# Reading an antibody interface with IbaG/YrbA

The target is the acid stress-induced BolA-like protein IbaG/YrbA from Pleionea mediterranea, and the binder is an antibody Fv.

Target sequence: MAPEEIKQILEQAFDGADVAADGDGSHFKVRLVSETFDGLRPVKKQQMVYQVLNDHIKSGAIHALSIETYTPQEWEKASKLQLG

Starting design: VH: QVQLPESGPRLVKPSETLSLTCSVSGESINNVEYVWTWIRQHPGKGLEWIGNIHASGSTNYSPSLKTRLTISIDTSKNQFYLRLNSATAADTAVYYCARALHVRYGKSTSSYIMDVWGQGTTVTVSS VL: DIVMTQSPLSLPVTPGEPASISCRSSQSLLHSDGDNALDWYLQKPGQSPQLLIYLVDDRASGVPDRFSGSGSGTYFTLKISRVEAEDVGVYYCMQSIQLPLTFGQGTKVEIK

Predicted structure:
């Protein structure tokens, strides 16, 4: 599975979201910025992403996934600090 | 629903290896949301985290046990395992497996929420 | 290692009355980009532990609203607004801000 496919799936599920995806075909890293995360705790944001990708996780197309989830406000702060 | 029965010998002799299996039912162990966890409870005492394993095979071990500890996973059998070498009487405990939701904060910081627990299995280390 | 200290260790209660358990950590459980990594577990007599409250104040599925959590940094509280007979057991706080994960000593709640 290509990182671009993950990006497209997430862009379709989270309208207006800023999605970045990278990976090597089975191990993927995703950053998702969406207003739908407003007021939610990190665990809830994360569960929303897993729910969208569930079929690909179950099939093994996604073997390992690191996700970062932000509201636009959170991302504005994080991107300026560029914390790791 | 999701169940995590533990199995293995109830009695282990000192210096031998304590080996346990956690069989996951009701969902696939190959799930990136979770890490698979071992916890123990000594007689009359509280809870002690032993370690965890991700479906990718990545592990974290309690520093106090890591020189004797191996946690492994077999996704084809939907099982993960605890191996603790050179057992002593101090290893006598009830052993639990648990599913932990892996919560990520930014790039590198995590927390773990153990939302499903096995029923526990008692292991006694004695001559 | 982060040391988790609970108080009281034994809490006899009368059904219908409130109960409160405190948990202190030797280091802050607050992550700069997230919540406090503090959870509460209940171990009823003869049972395995079960998740009660996660991330300070979110109730796990099926947990009644008489249970509530609060706190930040190094001091946290679990409250039961009206204790029921089925609430007996040992309550543990746990931190997951850093490895190894560590639990409090437990608070035994029992009917007096």

The site spans a helical surface, including Pro42, Val43, Lys44, Gln46 and Tyr50, along with Arg41 in a loop and Ala64 and Leu65 on a strand. Initially, the light chain gathers around Arg41 and Lys44, CDR-H3 covers Pro42 and Val43, and CDR-H1 lies between Tyr50 and the strand.

Binder residues are marked heavy or light, and unmarked residues belong to the target. Numbering runs sequentially along each chain. Each candidate is built on and compared with the best design so far, called the reference. All structures and outcomes here are computed predictions, not laboratory measurements.

## Candidate 1

Q: Could light Asp35Ser/Tyr54Phe weaken the interaction with the target?

A: Yes, it is predicted to. In the reference, light Asp35 in CDR-L1 forms a salt bridge with Arg41, and light Tyr54 in the framework hydrogen-bonds to Lys44. The substitutions remove the charge and hydroxyl involved. Either loss could matter, but the candidate cannot be placed reliably on the target.

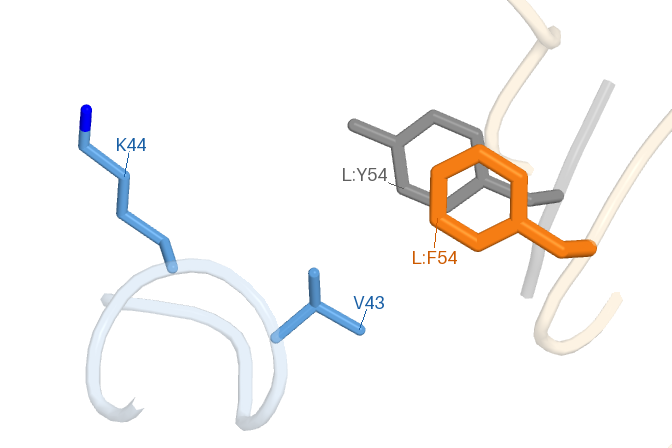
Light Tyr54Phe is shown with the old side chain in gray, the new one in orange, and target Val43 and Lys44 in blue. In every panel, a dashed line is a polar contact in that particular model; some don't hold up in repeat predictions, and the text doesn't count them.

## Candidate 2

Q: What is the verdict on heavy Ser28Val/Glu33Gln?

A: Beneficial, by prediction. In CDR-H1, heavy Val28 rests against Lys58, where serine had no steady partner, and heavy Gln33 keeps glutamate's contact with Tyr50. Heavy Asn31 gains packing on Ile57, while heavy Val32 leaves Tyr50 and heavy Arg104 loses its hydrogen bond to the Leu65 backbone. The added packing may outweigh those losses. Both substitutions enter the reference.

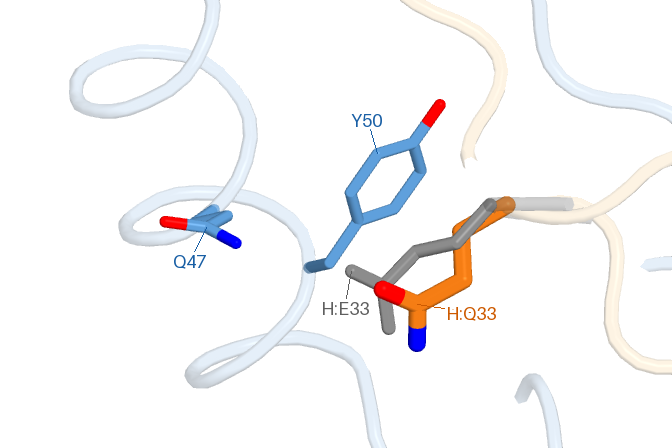
Heavy Glu33Gln appears with target Gln47 and Tyr50.

## Candidate 3

Q: How does light Asp33Asn/Tyr54Phe rate as a change to binding?

A: Harmful, most likely. Light residue 33 in CDR-L1 only grazes Pro42 in either form. Light Phe54 brushes Val43 without the hydrogen bond to Lys44, and heavy Val32 loses contact with His63. The missing hydroxyl is a plausible cause, though it is not tested alone.

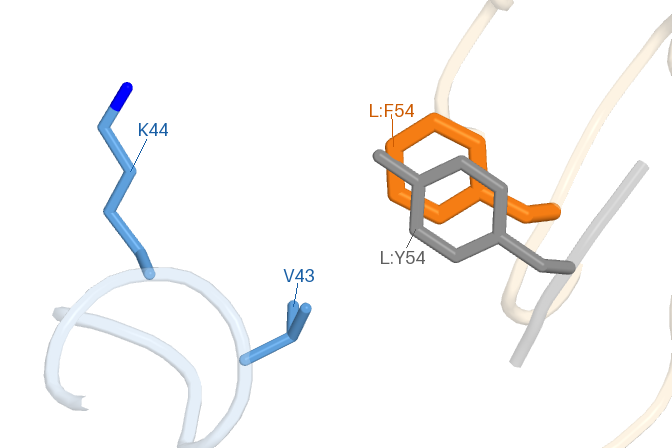
Light Tyr54Phe is drawn beside target Val43 and Lys44.

## Candidate 4

Q: What is heavy Ile113Thr/light Tyr54Trp likely to do to binding?

A: It is expected to diminish it. Heavy Ile113 in CDR-H3 skims Val43 in the reference, and threonine is smaller and more polar. Tryptophan adds bulk and lacks the hydroxyl that light Tyr54 offers Lys44. With no dependable pose, the cause remains uncertain.

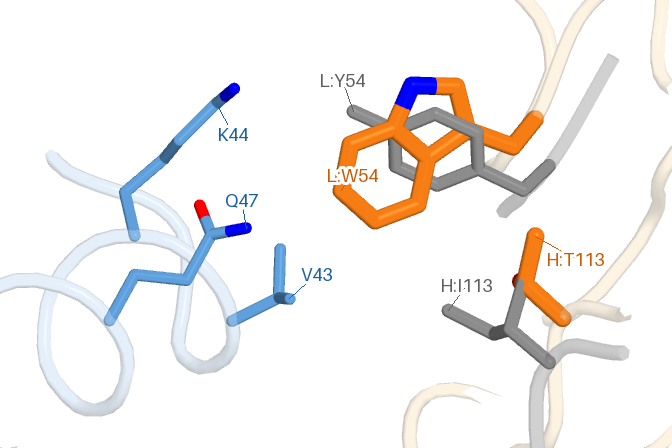
Light Tyr54Trp and heavy Ile113Thr appear with target Val43, Lys44 and Gln47.

## Candidate 5

Q: Were the binder to carry heavy Val32Asp, how would it fare?

A: Likely better than the reference. Valine at this CDR-H1 position packs against Ile57, His63, Ala64 and Leu65. Aspartate keeps the Ala64 contact and hydrogen-bonds to the Leu65 backbone. A short carboxylate can accept a bond from an exposed backbone amide, which apparently suits this strand better than broader nonpolar contact. The substitution is carried forward.

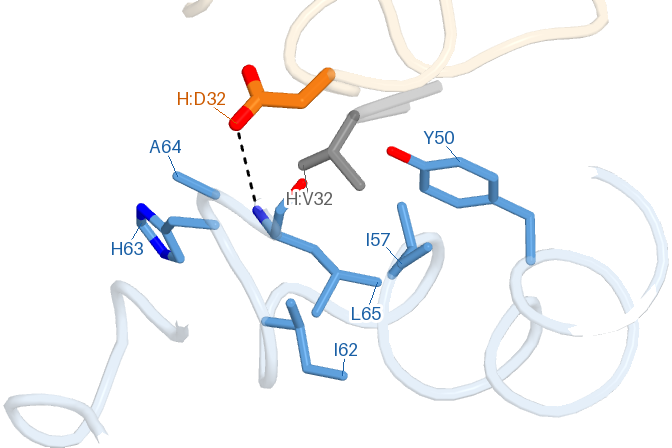
Heavy Val32Asp is shown among target Ile57, His63, Ala64 and Leu65.

## Candidate 6

Q: Is heavy Asn31Lys worth synthesizing for tighter binding?

A: No, it is predicted to bind far worse. Heavy Asn31 in CDR-H1 sits against Ile57. A long, charged lysine may fit poorly beside that hydrophobic side chain, although no reliable pose emerges to show it.

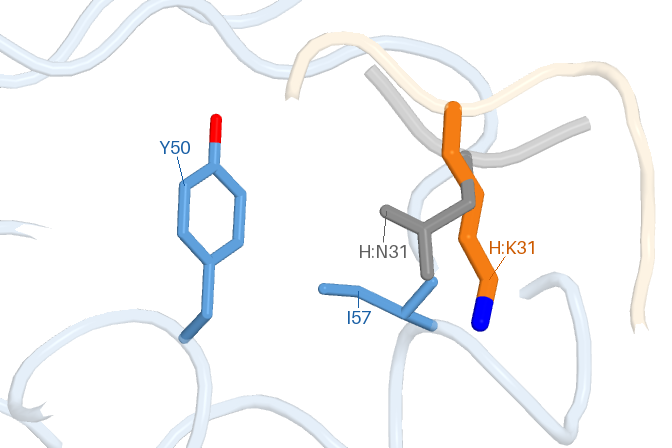
Heavy Asn31Lys appears with target Tyr50 and Ile57.

## Candidate 7

Q: Could heavy Gly106Leu/Thr109Gly weaken the interaction?

A: Unlikely; it is predicted to strengthen it. Neither CDR-H3 position has a steady contact beforehand. Heavy Leu106 now reaches the strand residues Glu68 and Tyr70, while heavy Gly109 stays clear. The heavy His102 backbone gains a hydrogen bond to Gln46, and light Asp35 loses packing against Arg41. Leucine against an aromatic ring is an appealing explanation, but glycine may also help the loop bend. Both join the reference.

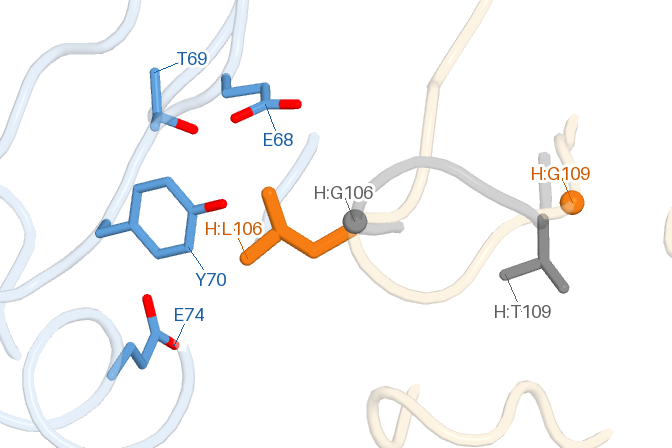
Heavy Gly106Leu/Thr109Gly is drawn with target Glu68, Thr69 and Tyr70.

## Candidate 8

Q: What is the verdict on heavy His102Thr/Val103Met?

A: Strongly detrimental, by prediction. In the reference CDR-H3, heavy His102 bonds to Gln46 through its backbone, and heavy Val103 nestles against Pro42 and Val43. Threonine might shift the backbone, or the longer methionine might crowd the helix. The candidate's placement is too uncertain to tell.

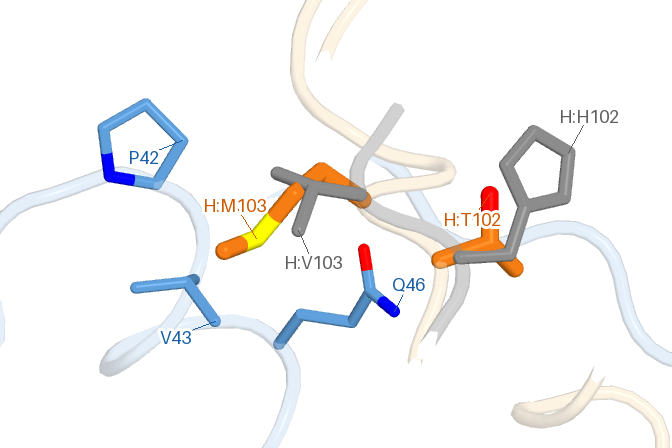
Heavy His102Thr/Val103Met is laid onto the earlier design's pose beside target Pro42, Val43 and Gln46.

## Candidate 9

Q: How does heavy Asn31Ser/Val103Thr/Arg104Lys rate?

A: Very harmful, most likely. In the reference, heavy Asn31 meets Ile57, heavy Val103 meets Pro42 and Val43, and the heavy Arg104 backbone bonds to Gln46. Threonine would bring a hydroxyl to a nonpolar patch, but with both CDR-H1 and CDR-H3 altered and no trustworthy pose, no single substitution can be blamed.

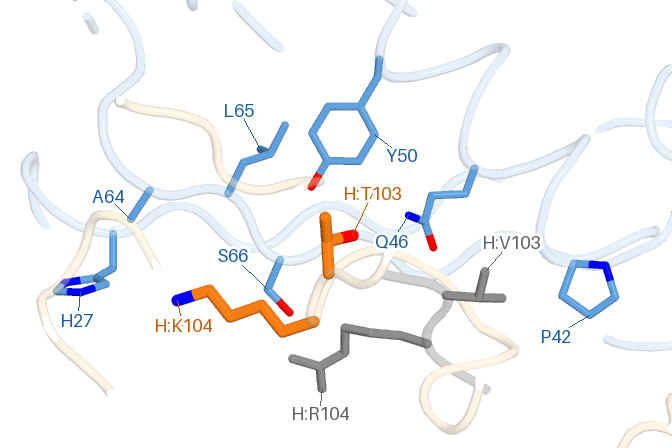
Heavy Val103Thr/Arg104Lys is overlaid on the earlier design's pose with target Pro42, Gln46, Tyr50 and Leu65.

## Candidate 10

Q: What is heavy Val28Ile/Tyr105Leu likely to do to binding?

A: It is expected to diminish it sharply. Heavy Val28 in CDR-H1 contacts Lys58 in the reference, and heavy Tyr105 in CDR-H3 contacts Pro42. Aromatic rings pack well against proline, so losing the ring may hurt, as may isoleucine's extra bulk. The new contacts cannot be assigned with confidence.

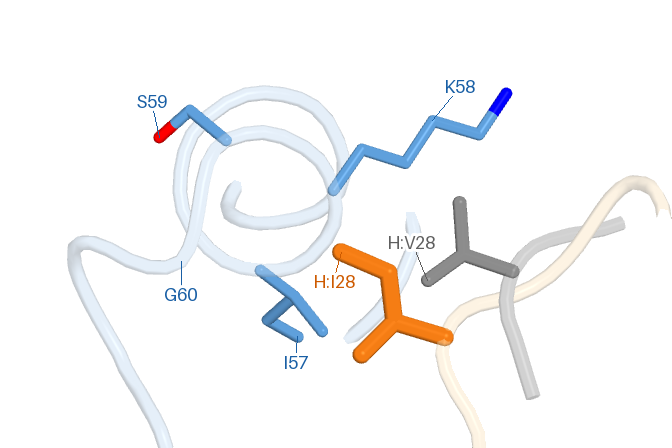
Heavy Val28Ile appears with target Ile57, Lys58 and Ser59.

## Candidate 11

Q: Were the binder to carry heavy Asn30Pro/light Tyr54Leu/light Asp57Glu, how would it fare?

A: Likely worse than the reference. Heavy residue 30 in CDR-H1 grazes Ile57 and His63 either way. Light Leu54 gives up the bond to Lys44 and finds no steady replacement. In CDR-L2, light Glu57 only brushes Arg41, where aspartate formed a salt bridge, suggesting that length matters as well as charge. Heavy Leu101 also loses its packing against Gln47.

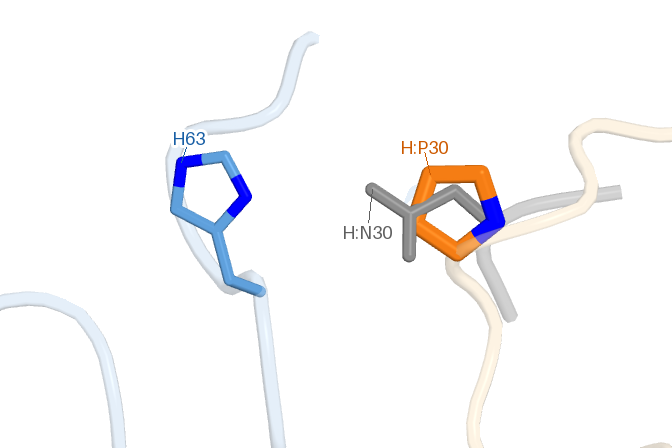
Heavy Asn30Pro is shown beside target His63.

## Candidate 12

Q: Is heavy Leu101Ile/light Asp33Glu/light Val56Ala worth synthesizing for tighter binding?

A: Yes, it is predicted to bind better. The contacts do not explain why. In CDR-H3, heavy Ile101 only skims Val43 and Gln47, where leucine packed. Light Glu33 in CDR-L1 gains a faint touch on Pro42, and light residue 56 in CDR-L2 has no steady contact either way. Heavy Asp32 loses packing on Ala64, as does heavy Val103 on Pro42. All three substitutions enter the reference.

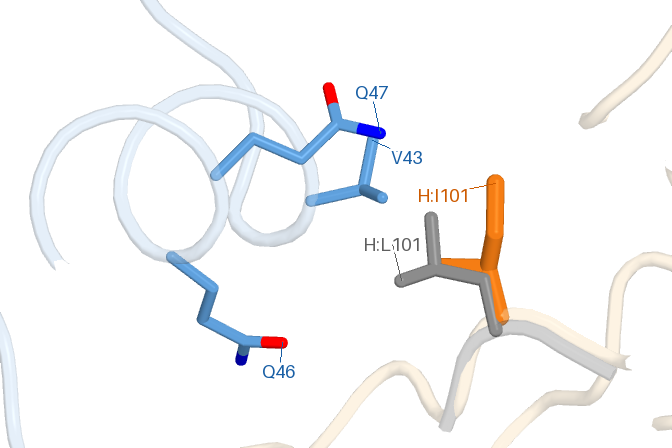
Heavy Leu101Ile is drawn with target Val43, Gln46 and Gln47.

## Candidate 13

Q: Could heavy Asp32Glu/Tyr105Val weaken the interaction?

A: Yes, and the predicted loss is large. Heavy Glu32 loses the hydrogen bond to the Leu65 backbone and merely grazes that strand and Tyr50, perhaps because it is too long. Heavy Val105 keeps only a trace of tyrosine's contact with Pro42, and neighboring heavy Leu106 comes away from Glu68 and Tyr70. Either altered loop could be responsible.

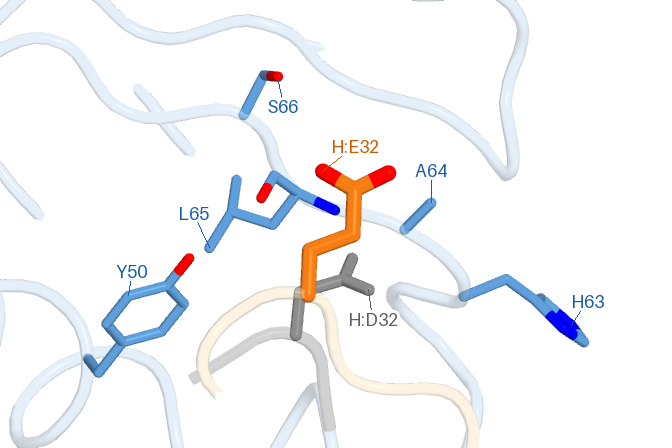
Heavy Asp32Glu appears among target Tyr50, Ala64, Leu65 and Ser66.

## Candidate 14

Q: What is the verdict on heavy Arg104Pro?

A: Neutral, by prediction. Heavy Arg104 hydrogen-bonds to Tyr50 and, through its backbone, to Gln46, whereas proline just brushes Gln46. Those bonds may contribute little, or proline may compensate by stiffening CDR-H3. The reference keeps arginine.

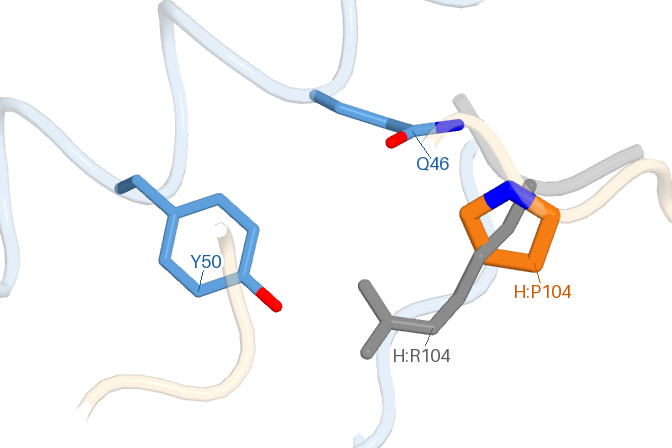
Heavy Arg104Pro is shown with target Gln46 and Tyr50.

## Candidate 15

Q: How does light Asp58Arg rate as a change to binding?

A: It is predicted to be very harmful. The salt bridge from this CDR-L2 position to Arg41 gives way to simple packing between arginines, whose like charges probably repel. Light Tyr54 also loses its bond to Lys44. Heavy Val103 regains contact with Pro42, evidently without making up the difference.

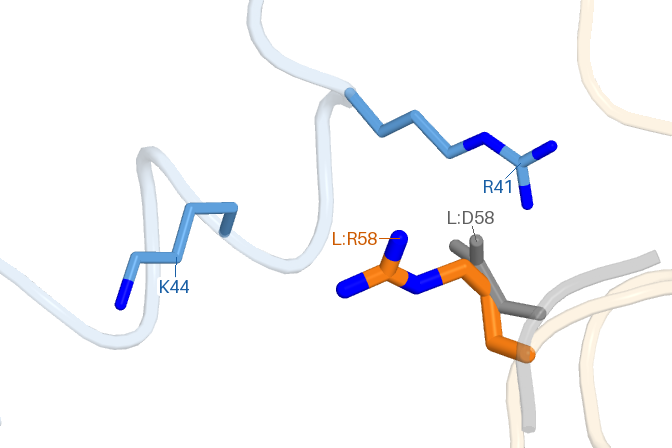
Light Asp58Arg is drawn beside target Arg41 and Lys44.

## Candidate 16

Q: What is heavy Asp32Gly/Leu106Gly likely to do to binding?

A: It is expected to diminish it. Heavy Gly32 loses the bond to the Leu65 backbone and only skims Tyr50, while heavy Gly106 has no side chain to reach Glu68 and Tyr70. Packing returns between heavy Val103 and Pro42 and between light Asp35 and Arg41, but seems insufficient to cover these losses.

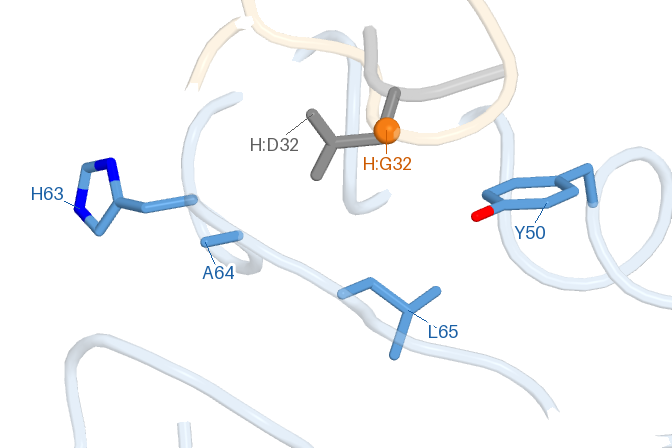
Heavy Asp32Gly appears with target Tyr50, Ala64 and Leu65.

## Candidate 17

Q: Were the binder to carry heavy Arg104Pro/Met114Ile, how would it fare?

A: Likely on par with the reference. Proline again trades the bonds to Gln46 and Tyr50 for a faint touch on Gln46. Heavy residue 114, also in CDR-H3, has no steady target contact in either form, and heavy Val103 regains Pro42. Neither substitution is kept.

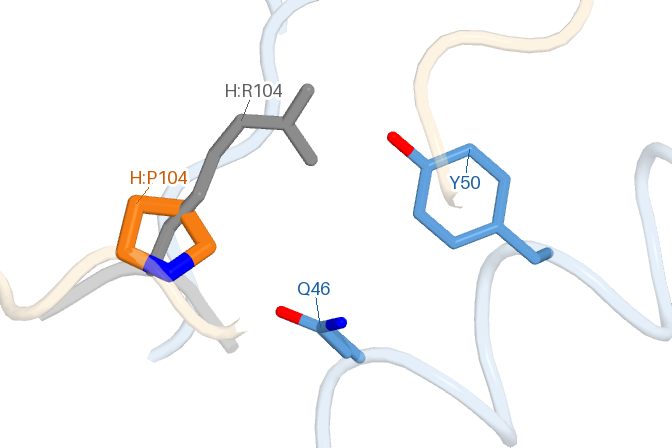
Heavy Arg104Pro is drawn beside target Gln46 and Tyr50.

## Candidate 18

Q: Is heavy Val103Phe worth synthesizing for tighter binding?

A: No, it is predicted to bind far worse. Phenylalanine contacts Pro42 as well as valine's partner Val43, and heavy Asp32 regains Ala64. However, heavy Tyr105 loses its packing on Pro42, as does light Leu55 on Arg41. The large ring may be displacing its neighbors from the target.

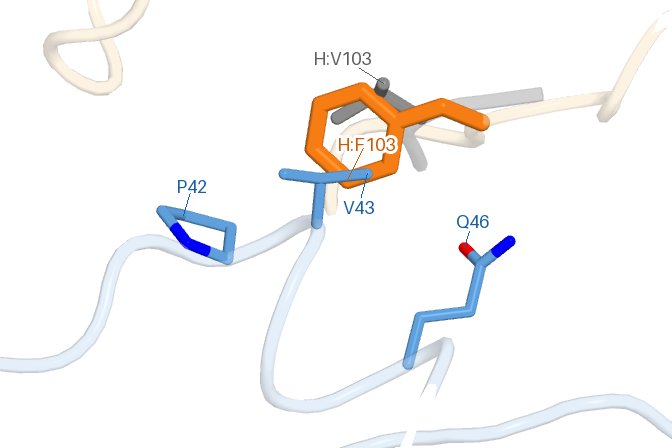
Heavy Val103Phe appears with target Pro42, Val43 and Gln46.

## The final design

Candidate 12 is the overall best, with a confidently modelled interface and far better predicted binding than the start. It carries heavy Ser28Val/Val32Asp/Glu33Gln/Leu101Ile/Gly106Leu/Thr109Gly and light Asp33Glu/Val56Ala.

Final sequence: VH: QVQLPESGPRLVKPSETLSLTCSVSGEVINNDQYVWTWIRQHPGKGLEWIGNIHASGSTNYSPSLKTRLTISIDTSKNQFYLRLNSATAADTAVYYCARAIHVRYLKSGSSYIMDVWGQGTTVTVSS VL: DIVMTQSPLSLPVTPGEPASISCRSSQSLLHSEGDNALDWYLQKPGQSPQLLIYLADDRASGVPDRFSGSGSGTYFTLKISRVEAEDVGVYYCMQSIQLPLTFGQGTKVEIK

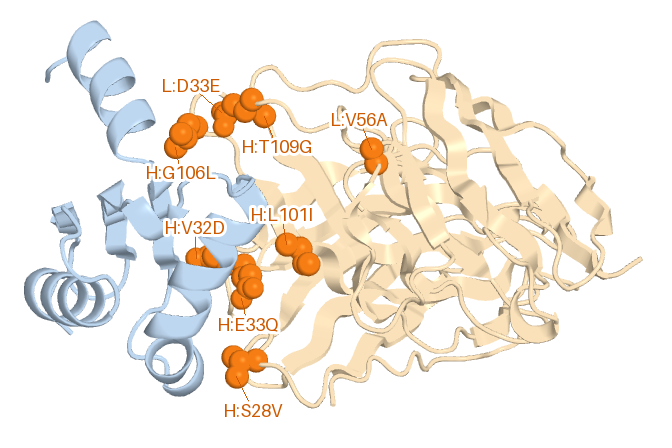
The final complex shows the target in pale blue and the binder in pale orange, with side chains that differ from the start as orange spheres.

## What this target wants

Around Arg41 and Lys44, the predictions favor acidic and hydrogen-bonding partners: light Asp35, Asp57, Asp58 and Tyr54, with light Leu55 packing alongside. They strongly disfavor charge reversal at light 58. Every candidate replacing light Tyr54 also fares worse, though always alongside other substitutions.

In CDR-H1, they favor a short aspartate at heavy 32 for the Leu65 backbone, the only gain isolated to one substitution. They prefer asparagine to lysine at heavy 31 beside Ile57, and favor heavy Val28 and Gln33 as a pair, against Lys58 and Tyr50.

In CDR-H3, they favor compact, nonpolar heavy Val103 against Val43. Combined substitutions also support aromatic heavy Tyr105 on Pro42 and hydrophobic heavy Leu106 against Glu68 and Tyr70, while heavy 104 tolerates proline. A bulky ring at heavy 103 is best avoided: it touches more of the target itself, yet the interface as a whole is predicted to suffer.